# Mutating an antibody against a phage immunity repressor

The target is a phage immunity repressor protein from Enterobacterales: MATTLTPSHPQFVFVFAAVRRADRKPRICMLRTVASDEHAARLSLVRDYVLSFAGRLPVAEVRA

The starting antibody Fv, with heavy (HC) and light (LC) chains each numbered sequentially: VH: EVQLVESGGGLVQPGGSLRLSCAASGFTLSNSEMHWVRQAPGKGLEWVAYINVDSGFKYYADSVKGRFTISADTSKNTAYLQMNSLRAEDTAVYYCARASLLRGEASLPFVYWGQGTLVTVSS VL: DIQMTQSPSSLSASVGDRVTITCRASQSVSSYLAWYQQKPGKAPKLLIYSASSLQSGVPSRFSGSRSGTDFTLTISSLQPEDFATYYCQQHLEISSTFGQGTKVEIK

Co-folded model of the target and the binder:
């Protein structure tokens, strides 16, 4: 049941504790994004946020 | 098919406790995440809690932090919301909900919802 | 928290009308914006994800668009089954926030 329509690397949902760089009074928020590894996940967010890794979840095909 | 079924709602006095259940089928909760979302009568939707089941990471809305606890029992494929120190403003229909975790869809918002269970906090 | 401001709060319309509902985010949510339909006594149903992508099984008369932090749901020709309440939702943050809802009623 593996799909060939996605990259050969598995994907994960990443969760980060984050502070938005533009905020004058930093406040921790929790972000959720999808990437093949932590480096890729950080690249999509690092411009706007300071990030601390909080977790990941494998993307799975859920079939009955 | 993916299905979520909530149970455990009812009438409870202020200061009381109640535990809601969200029985999942069509996917394995152990590699998944779950949210609780509530809706007060005649009002809009409010996110309440999140669990990443594999890592045990949990996150709560400020309005319930310290009073509510989300958990999961993977042997029963069921998530829970333990609600303590209930207040009248906690009166709502409570839904469990999740995003799709299928490839190509994993960043979608809440695709799967249960039918909801009503919690009434009243004297 | 990111606040989502919906307008209008309610509207009356006739079958066949074009209906437009707007949602404004208090700060950027990128395209992480969804639209839901909810009928009385039922759970919300996802219509639009990623600002403009149509969820599987949703009729093509529904569409979504984005301009900066302003988002629009459009129903091109209202049908009897479309009388419901509609919510927007940002889901960039896990503590996701919903608009207050727009009730679409029969005129």

All structures and binding effects here are inferred by computation, and none has been measured.

## HC E33N/L101D and LC S28E

What happens when CDR-H1 loses an acid while H3 and L1 each gain one? The variant ranks lower, with no reliable binding pose. In the starting design, HC E33 forms a salt bridge with target R32, and HC L101 rests against target L57. Losing the charge pair or putting an acid beside that leucine could each be costly.

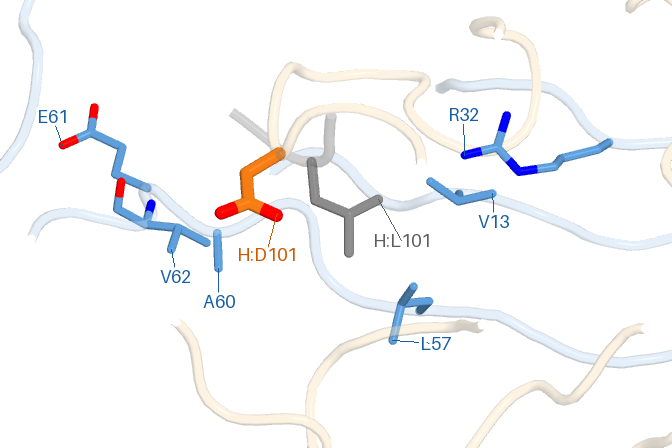
HC L101D on the parent's pose near target R32, L57 and A60, with the old side chain gray, the new orange and target residues blue. The close-ups each come from a single predicted structure, whose polar contacts are dashed; the text follows the consensus of the predictions, so the two can differ.

## HC G26H/L101S/S107L and LC E93S

Can larger residues at two marginal contacts offset serines at two close ones? The combination is predicted to be harmful, and its placement is uncertain. HC G26 and S107 only graze the target, whereas HC L101 contacts target L57, and LC E93 lies against target C29 and L31. Serine probably covers those surfaces poorly.

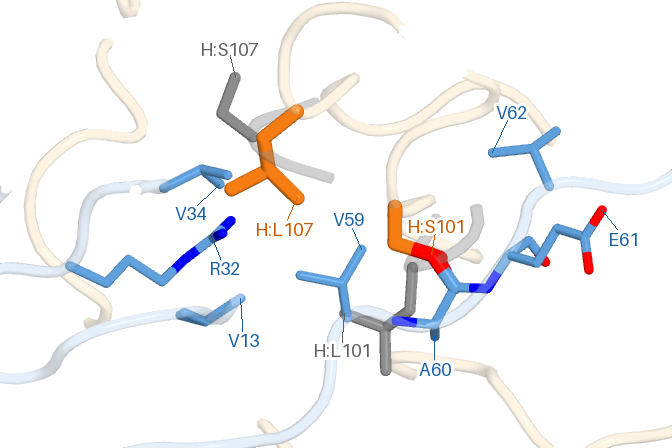
HC L101S/S107L with target R32, V34, V59 and A60.

## HC N31S/L102T/R103G

How do smaller side chains in H1 and H3 fare? They rank lower, without a dependable pose. Shrinking HC N31 and L102 may weaken their contacts with target P58 and V62, respectively. HC R103 only brushes the target in the parent.

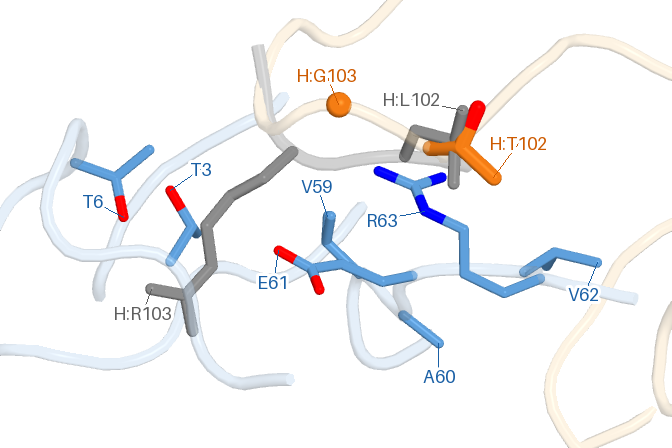
HC R103G/L102T on the parent's pose, near target T3, T6 and V59 through R63.

## HC F57Y/L101P and LC S28A

What about a hydroxyl in H2, a proline in H3 and an alanine in L1? Together they are predicted to be harmful, leaving the pose unresolved. Tyrosine adds polarity where HC F57 meets target V15 and M30. Proline lacks a backbone NH, which might disturb the hydrogen bond between HC L101 and target A60.

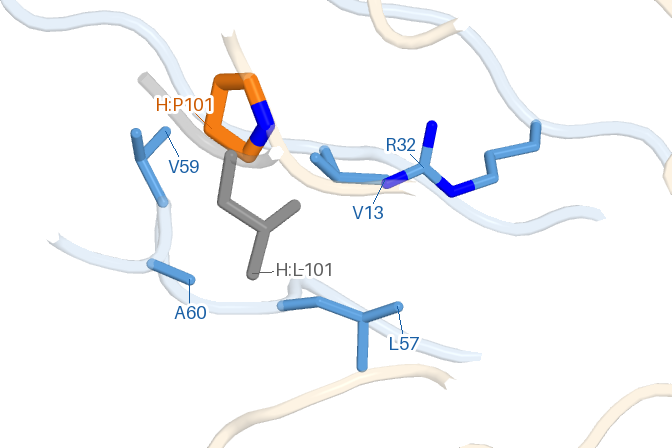
HC L101P with target L57, V59 and A60.

## HC N52Y/R103G and LC H91Q/E93Q

What do an H2 tyrosine, an H3 glycine and two L3 glutamines do? The variant ranks far higher and becomes the parent sequence.

The pose shifts. Where HC N52 made only glancing contact, Y52 lies against target V13 and L57 and hydrogen-bonds to the backbone of target P58, using both ring and polar character. LC Q91 gains a hydrogen bond with target R32 involving backbone, and LC Q93 retains contact with target C29 and L31. HC G103 makes no lasting contact, but may let H3 settle: HC L101 and A106 now reach target V34. No single mutation can take the credit.

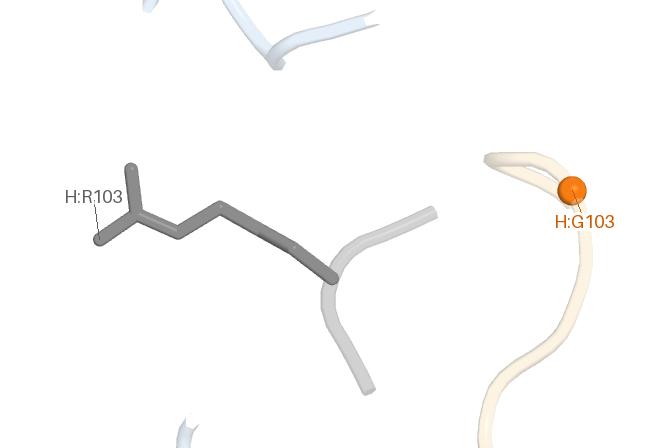
HC R103G, with the parent laid onto the variant's pose and no target residue near enough to draw.

## HC L108G and LC Q91H/L92D/Q93E

What if two leucines are replaced and LC positions 91 and 93 revert? The result ranks far lower, with no trustworthy pose. HC L108 contacts target V13, R32 and V34. LC L92 sits against target L31, L45 and Y49 while bonding backbone to backbone with target R32. Glycine and aspartate seem poor substitutes on these largely hydrophobic surfaces.

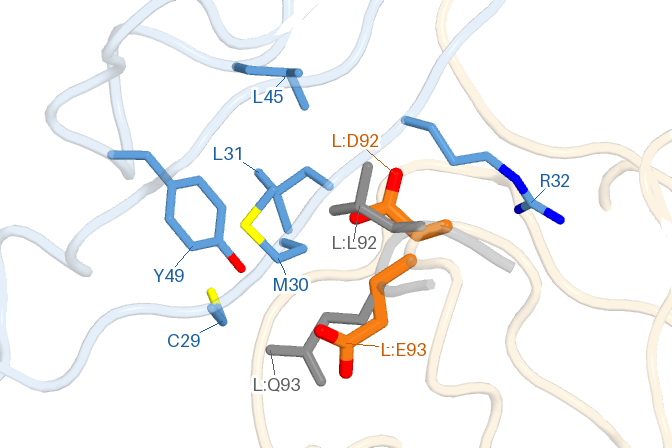
LC L92D/Q93E on the parent's pose, beside target C29, L31, L45 and Y49.

## HC A99M/A106V/L108F

How does H3 respond to bulkier hydrophobic residues? They are predicted to be very harmful. HC F108 keeps the leucine's partners and adds target T33, but HC V106 loses the backbone hydrogen bond to target V34, and HC M99 finds no stable partner. The bond between LC Q91 and target R32 also disappears, so the added bulk may disturb the fit.

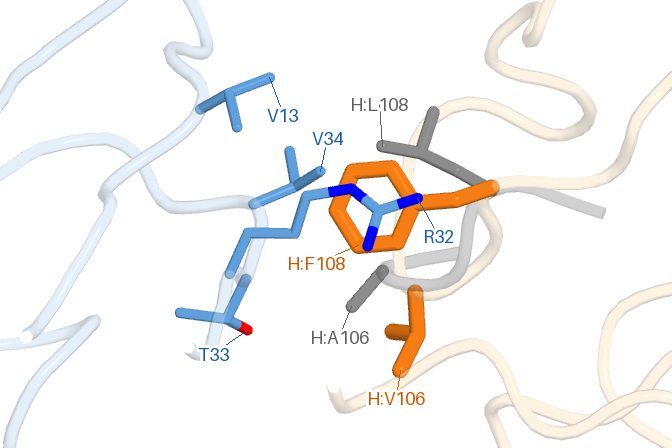
HC L108F/A106V with target V13, R32, T33 and V34.

## HC S30A and LC Q91M/Q93N

What follows from exchanging both L3 glutamines and trimming an H1 serine? The variant ranks much lower and cannot be placed reliably. Asparagine at LC 93 may be too short for target C29 and L31, while methionine changes the polarity of LC 91 beside target R32. HC S30 only skims target A60 in the parent.

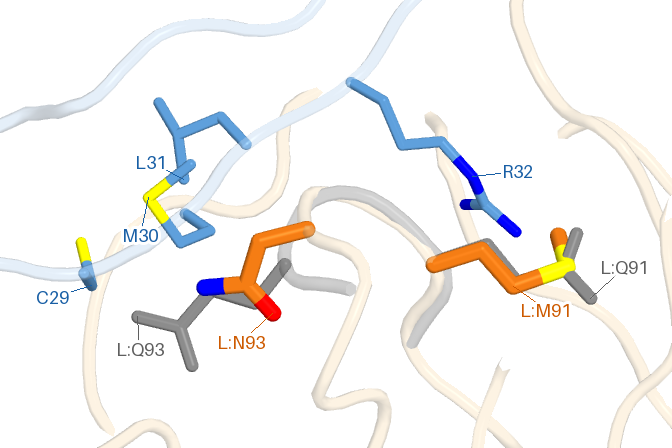
LC Q93N/Q91M on the parent's pose, facing target C29 through R32.

## HC Y50G/A106M and LC L92N/I94Q

Can amides replace branched L3 residues while H2 loses a ring and H3 gains a methionine? This set is predicted to be very harmful, and no clear pose emerges. LC L92 and I94 bond to the backbone of the target strand at R32 and M30, respectively. Amide side chains could permit those bonds but probably weaken the surrounding hydrophobic contact. The HC mutations may contribute too.

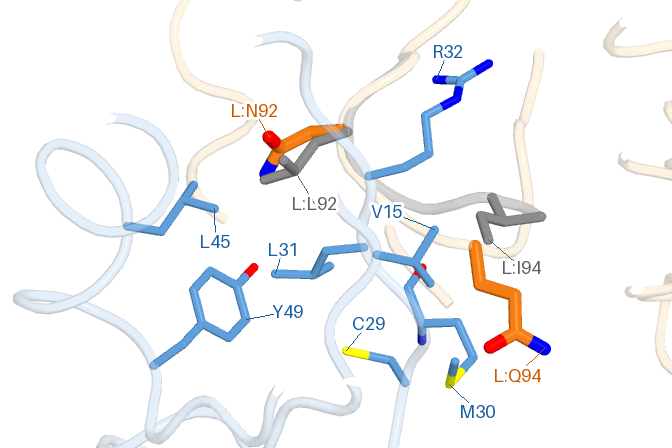
LC I94Q/L92N on the parent's pose, near target M30, L31, R32 and L45.

## HC F57D and LC Q91E/L92G

What do two acids and a glycine bring? They rank far lower, with the pose in doubt. Although LC E91 might pair with target R32, the variant gives up both the HC F57 ring against target G55 and L57 and the LC L92 side chain against target L31, L45 and Y49.

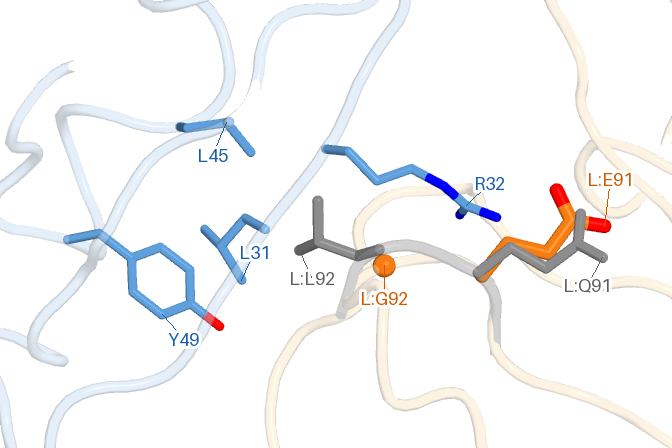
LC L92G/Q91E on the parent's pose, with target L31, R32, L45 and Y49.

## HC S55R/K58I/F110L

What happens when H2 gains an arginine and loses a lysine, and an H3 ring becomes leucine? The trio is predicted to be helpful and is carried forward. HC S55 hardly reaches target L57, whereas R55 lies along target L57 and P58, plausibly using its long hydrocarbon stem. HC I58 and L110 make no persistent contact. Elsewhere, HC R98 gains contact with target V62 and a hydrogen bond to the backbone of target A60.

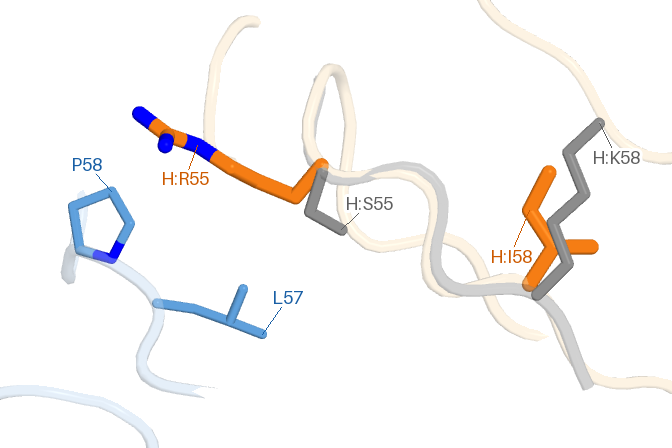
HC S55R/K58I with target L57 and P58.

## HC Y59P/L102I and LC S28R

What does an L1 arginine do alongside an H2 proline and an H3 isoleucine? The variant ranks lower. LC S28 hydrogen-bonds with target D48 and Y49. LC R28 instead forms a salt bridge with target D48, but approaches the like-charged target R47, which may cancel the benefit. HC P59 also loses the tyrosine's contact with target M30, while HC 102 stays disengaged.

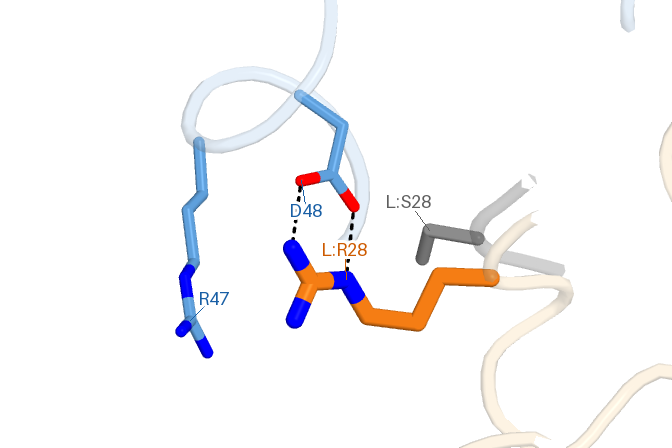
LC S28R with target R47 and D48.

## HC F57Y/S100A/L102S and LC L92K

How does an L3 lysine fare with an H2 hydroxyl and two smaller H3 residues? The prediction is very harmful, with no credible pose. Lysine puts a charge where LC L92 meets target L31 and L45, and tyrosine adds polarity where HC F57 meets target V15, A54 and L57. These are likelier causes than HC S100A and L102S, at positions with little or no contact.

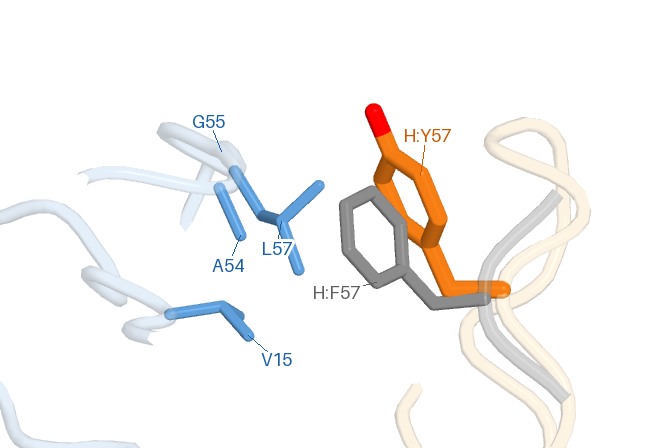
HC F57Y on the parent's pose, beside target V15, A54, G55 and L57.

## HC L101P/L102T/S107T

What do a proline and two threonines do to H3? They rank higher, giving a new parent sequence. HC P101 keeps the leucine's contact with target V59 and trades target Q11 and V34 for E61. Unlike the serine, HC T107 makes a hydrogen bond with target R32 involving backbone. HC T102 stays disengaged, and HC A106 loses its bond to target V34.

HC L101P and L102T each appeared earlier in lower-ranking variants, so their value may depend on the pose and accompanying mutations.

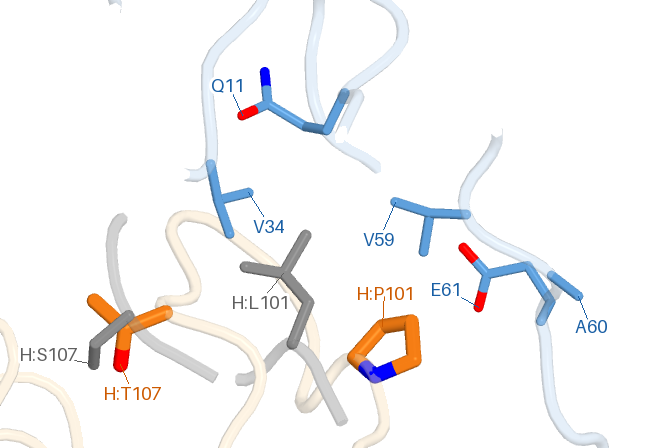
HC L101P/S107T with target Q11, V34, V59 and E61.

## HC Y52M and LC Y32E/L92F

What if two tyrosines go and L3 gains a ring? The variant ranks far lower, and its pose is unreliable. HC Y52 and LC Y32 each combine close contact with a hydrogen bond to the target backbone, at P58 and V34 respectively, which the replacements probably cannot reproduce. LC F92 may also fit poorly against target L31 and L45.

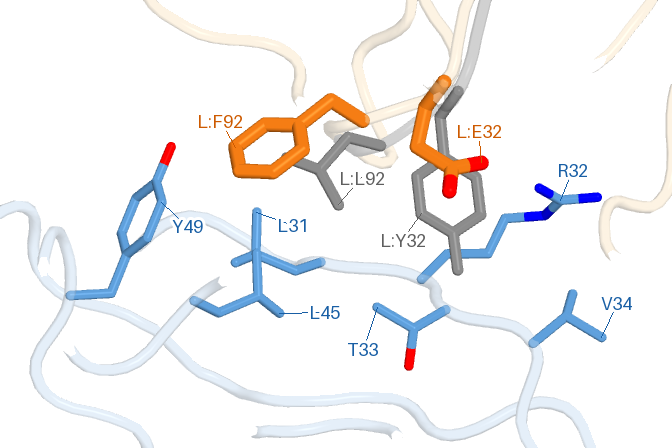
LC L92F/Y32E on the parent's pose, near target L31, T33, V34 and L45.

## HC R98F and LC Q27V/Y32S/Q93I

Can three hydrophobic residues and a serine replace larger or more polar ones? The set is predicted to be harmless, ranking about level, and the parent sequence stays. HC F98 swaps a hydrogen bond to target A60 for close contact. LC V27 still touches target R20 without hydrogen bonding, LC I93 moves from target C29 to L31, and LC S32 loses target T33 and V34. New hydrogen bonds from LC S28 to target D48 and Y49 may compensate. Evidently LC Y32 is replaceable in this setting.

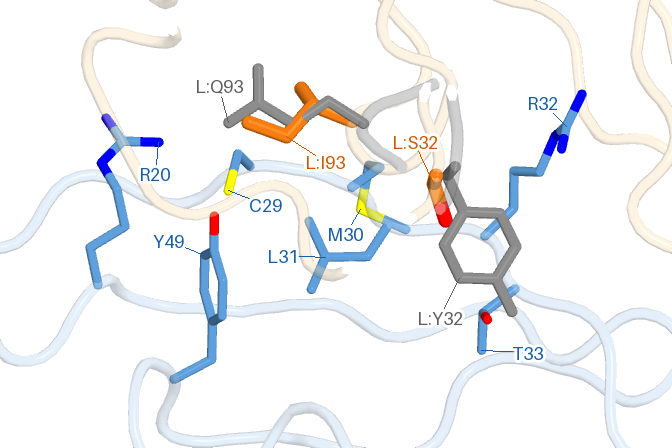
LC Q93I/Y32S with target C29, L31 and T33.

## HC F27L/L108D/Y112Q

What comes of an H3 aspartate and the removal of two rings? They are predicted to be very harmful. HC D108 forms a salt bridge with target R32 but gives up the leucine's contacts with target V34 and V59. The pose shifts, and HC positions 27, 98 and 112 all lose target V62. The charge pair apparently cannot repay that lost coverage.

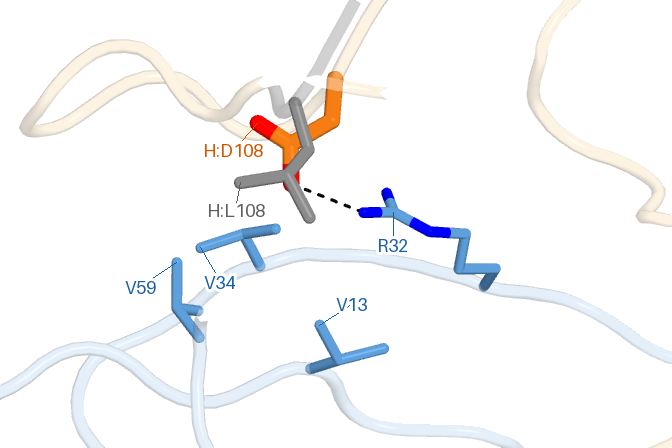
HC L108D with target V13, R32, V34 and V59.

## HC R55D/I58K/P101L

What if HC 55 turns acidic while HC 58 and 101 revert? This variant ranks far lower. HC D55 keeps target L57 but loses P58, HC L101 keeps target V59 but loses E61, and HC K58 remains disengaged. The pose shifts, costing contacts with target V13, V15 and V62. The shorter reach of aspartate may contribute, though the reversions could matter as well.

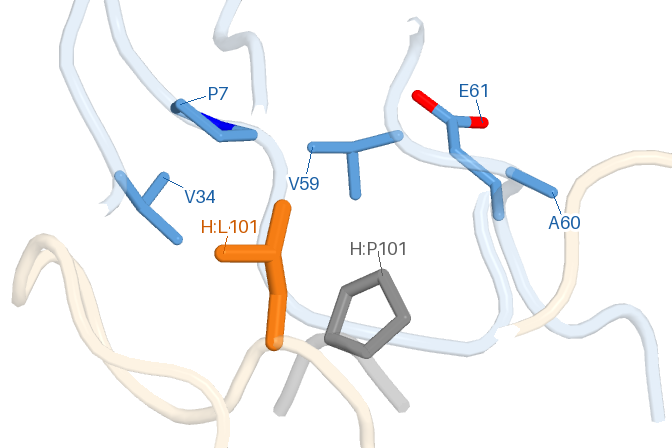
HC P101L with target V34, V59 and E61.

## The resulting design and the target's preferences

The best design carries HC N52Y/S55R/K58I/L101P/L102T/R103G/S107T/F110L and LC H91Q/E93Q. It ranks far higher than the start, with a confidently predicted interface.

Its sequence is: VH: EVQLVESGGGLVQPGGSLRLSCAASGFTLSNSEMHWVRQAPGKGLEWVAYIYVDRGFIYYADSVKGRFTISADTSKNTAYLQMNSLRAEDTAVYYCARASPTGGEATLPLVYWGQGTLVTVSS VL: DIQMTQSPSSLSASVGDRVTITCRASQSVSSYLAWYQQKPGKAPKLLIYSASSLQSGVPSRFSGSRSGTDFTLTISSLQPEDFATYYCQQQLQISSTFGQGTKVEIK

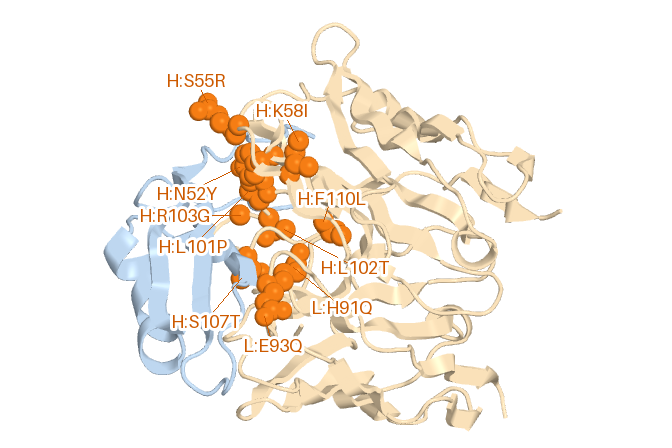
The final complex, with the target pale blue, the binder pale orange and side chains differing from the start as orange spheres.

The predictions favor backbone hydrogen bonds along the target strand around M30 and R32, flanked by the branched hydrophobic side chains of LC L92 and I94. Target R32 also takes a salt bridge from HC E33 and hydrogen bonds from LC Q91 and HC T107 and L108.

The target surface around V13, V15, L57 and P58 appears to suit rings and long side chains: HC Y52, F57 and R55. Target V34 and V59 favor nonpolar contact from HC L108, with HC P101 also covering V59, while HC F27, R98 and Y112 surround target V62.

The predictions argue against charged, polar or very small replacements at LC 92 and HC 108, extra bulk around HC 106 and 108, and salt bridges that sacrifice hydrophobic contact or approach a like charge. Because every variant combines mutations, these preferences remain inferences about individual positions.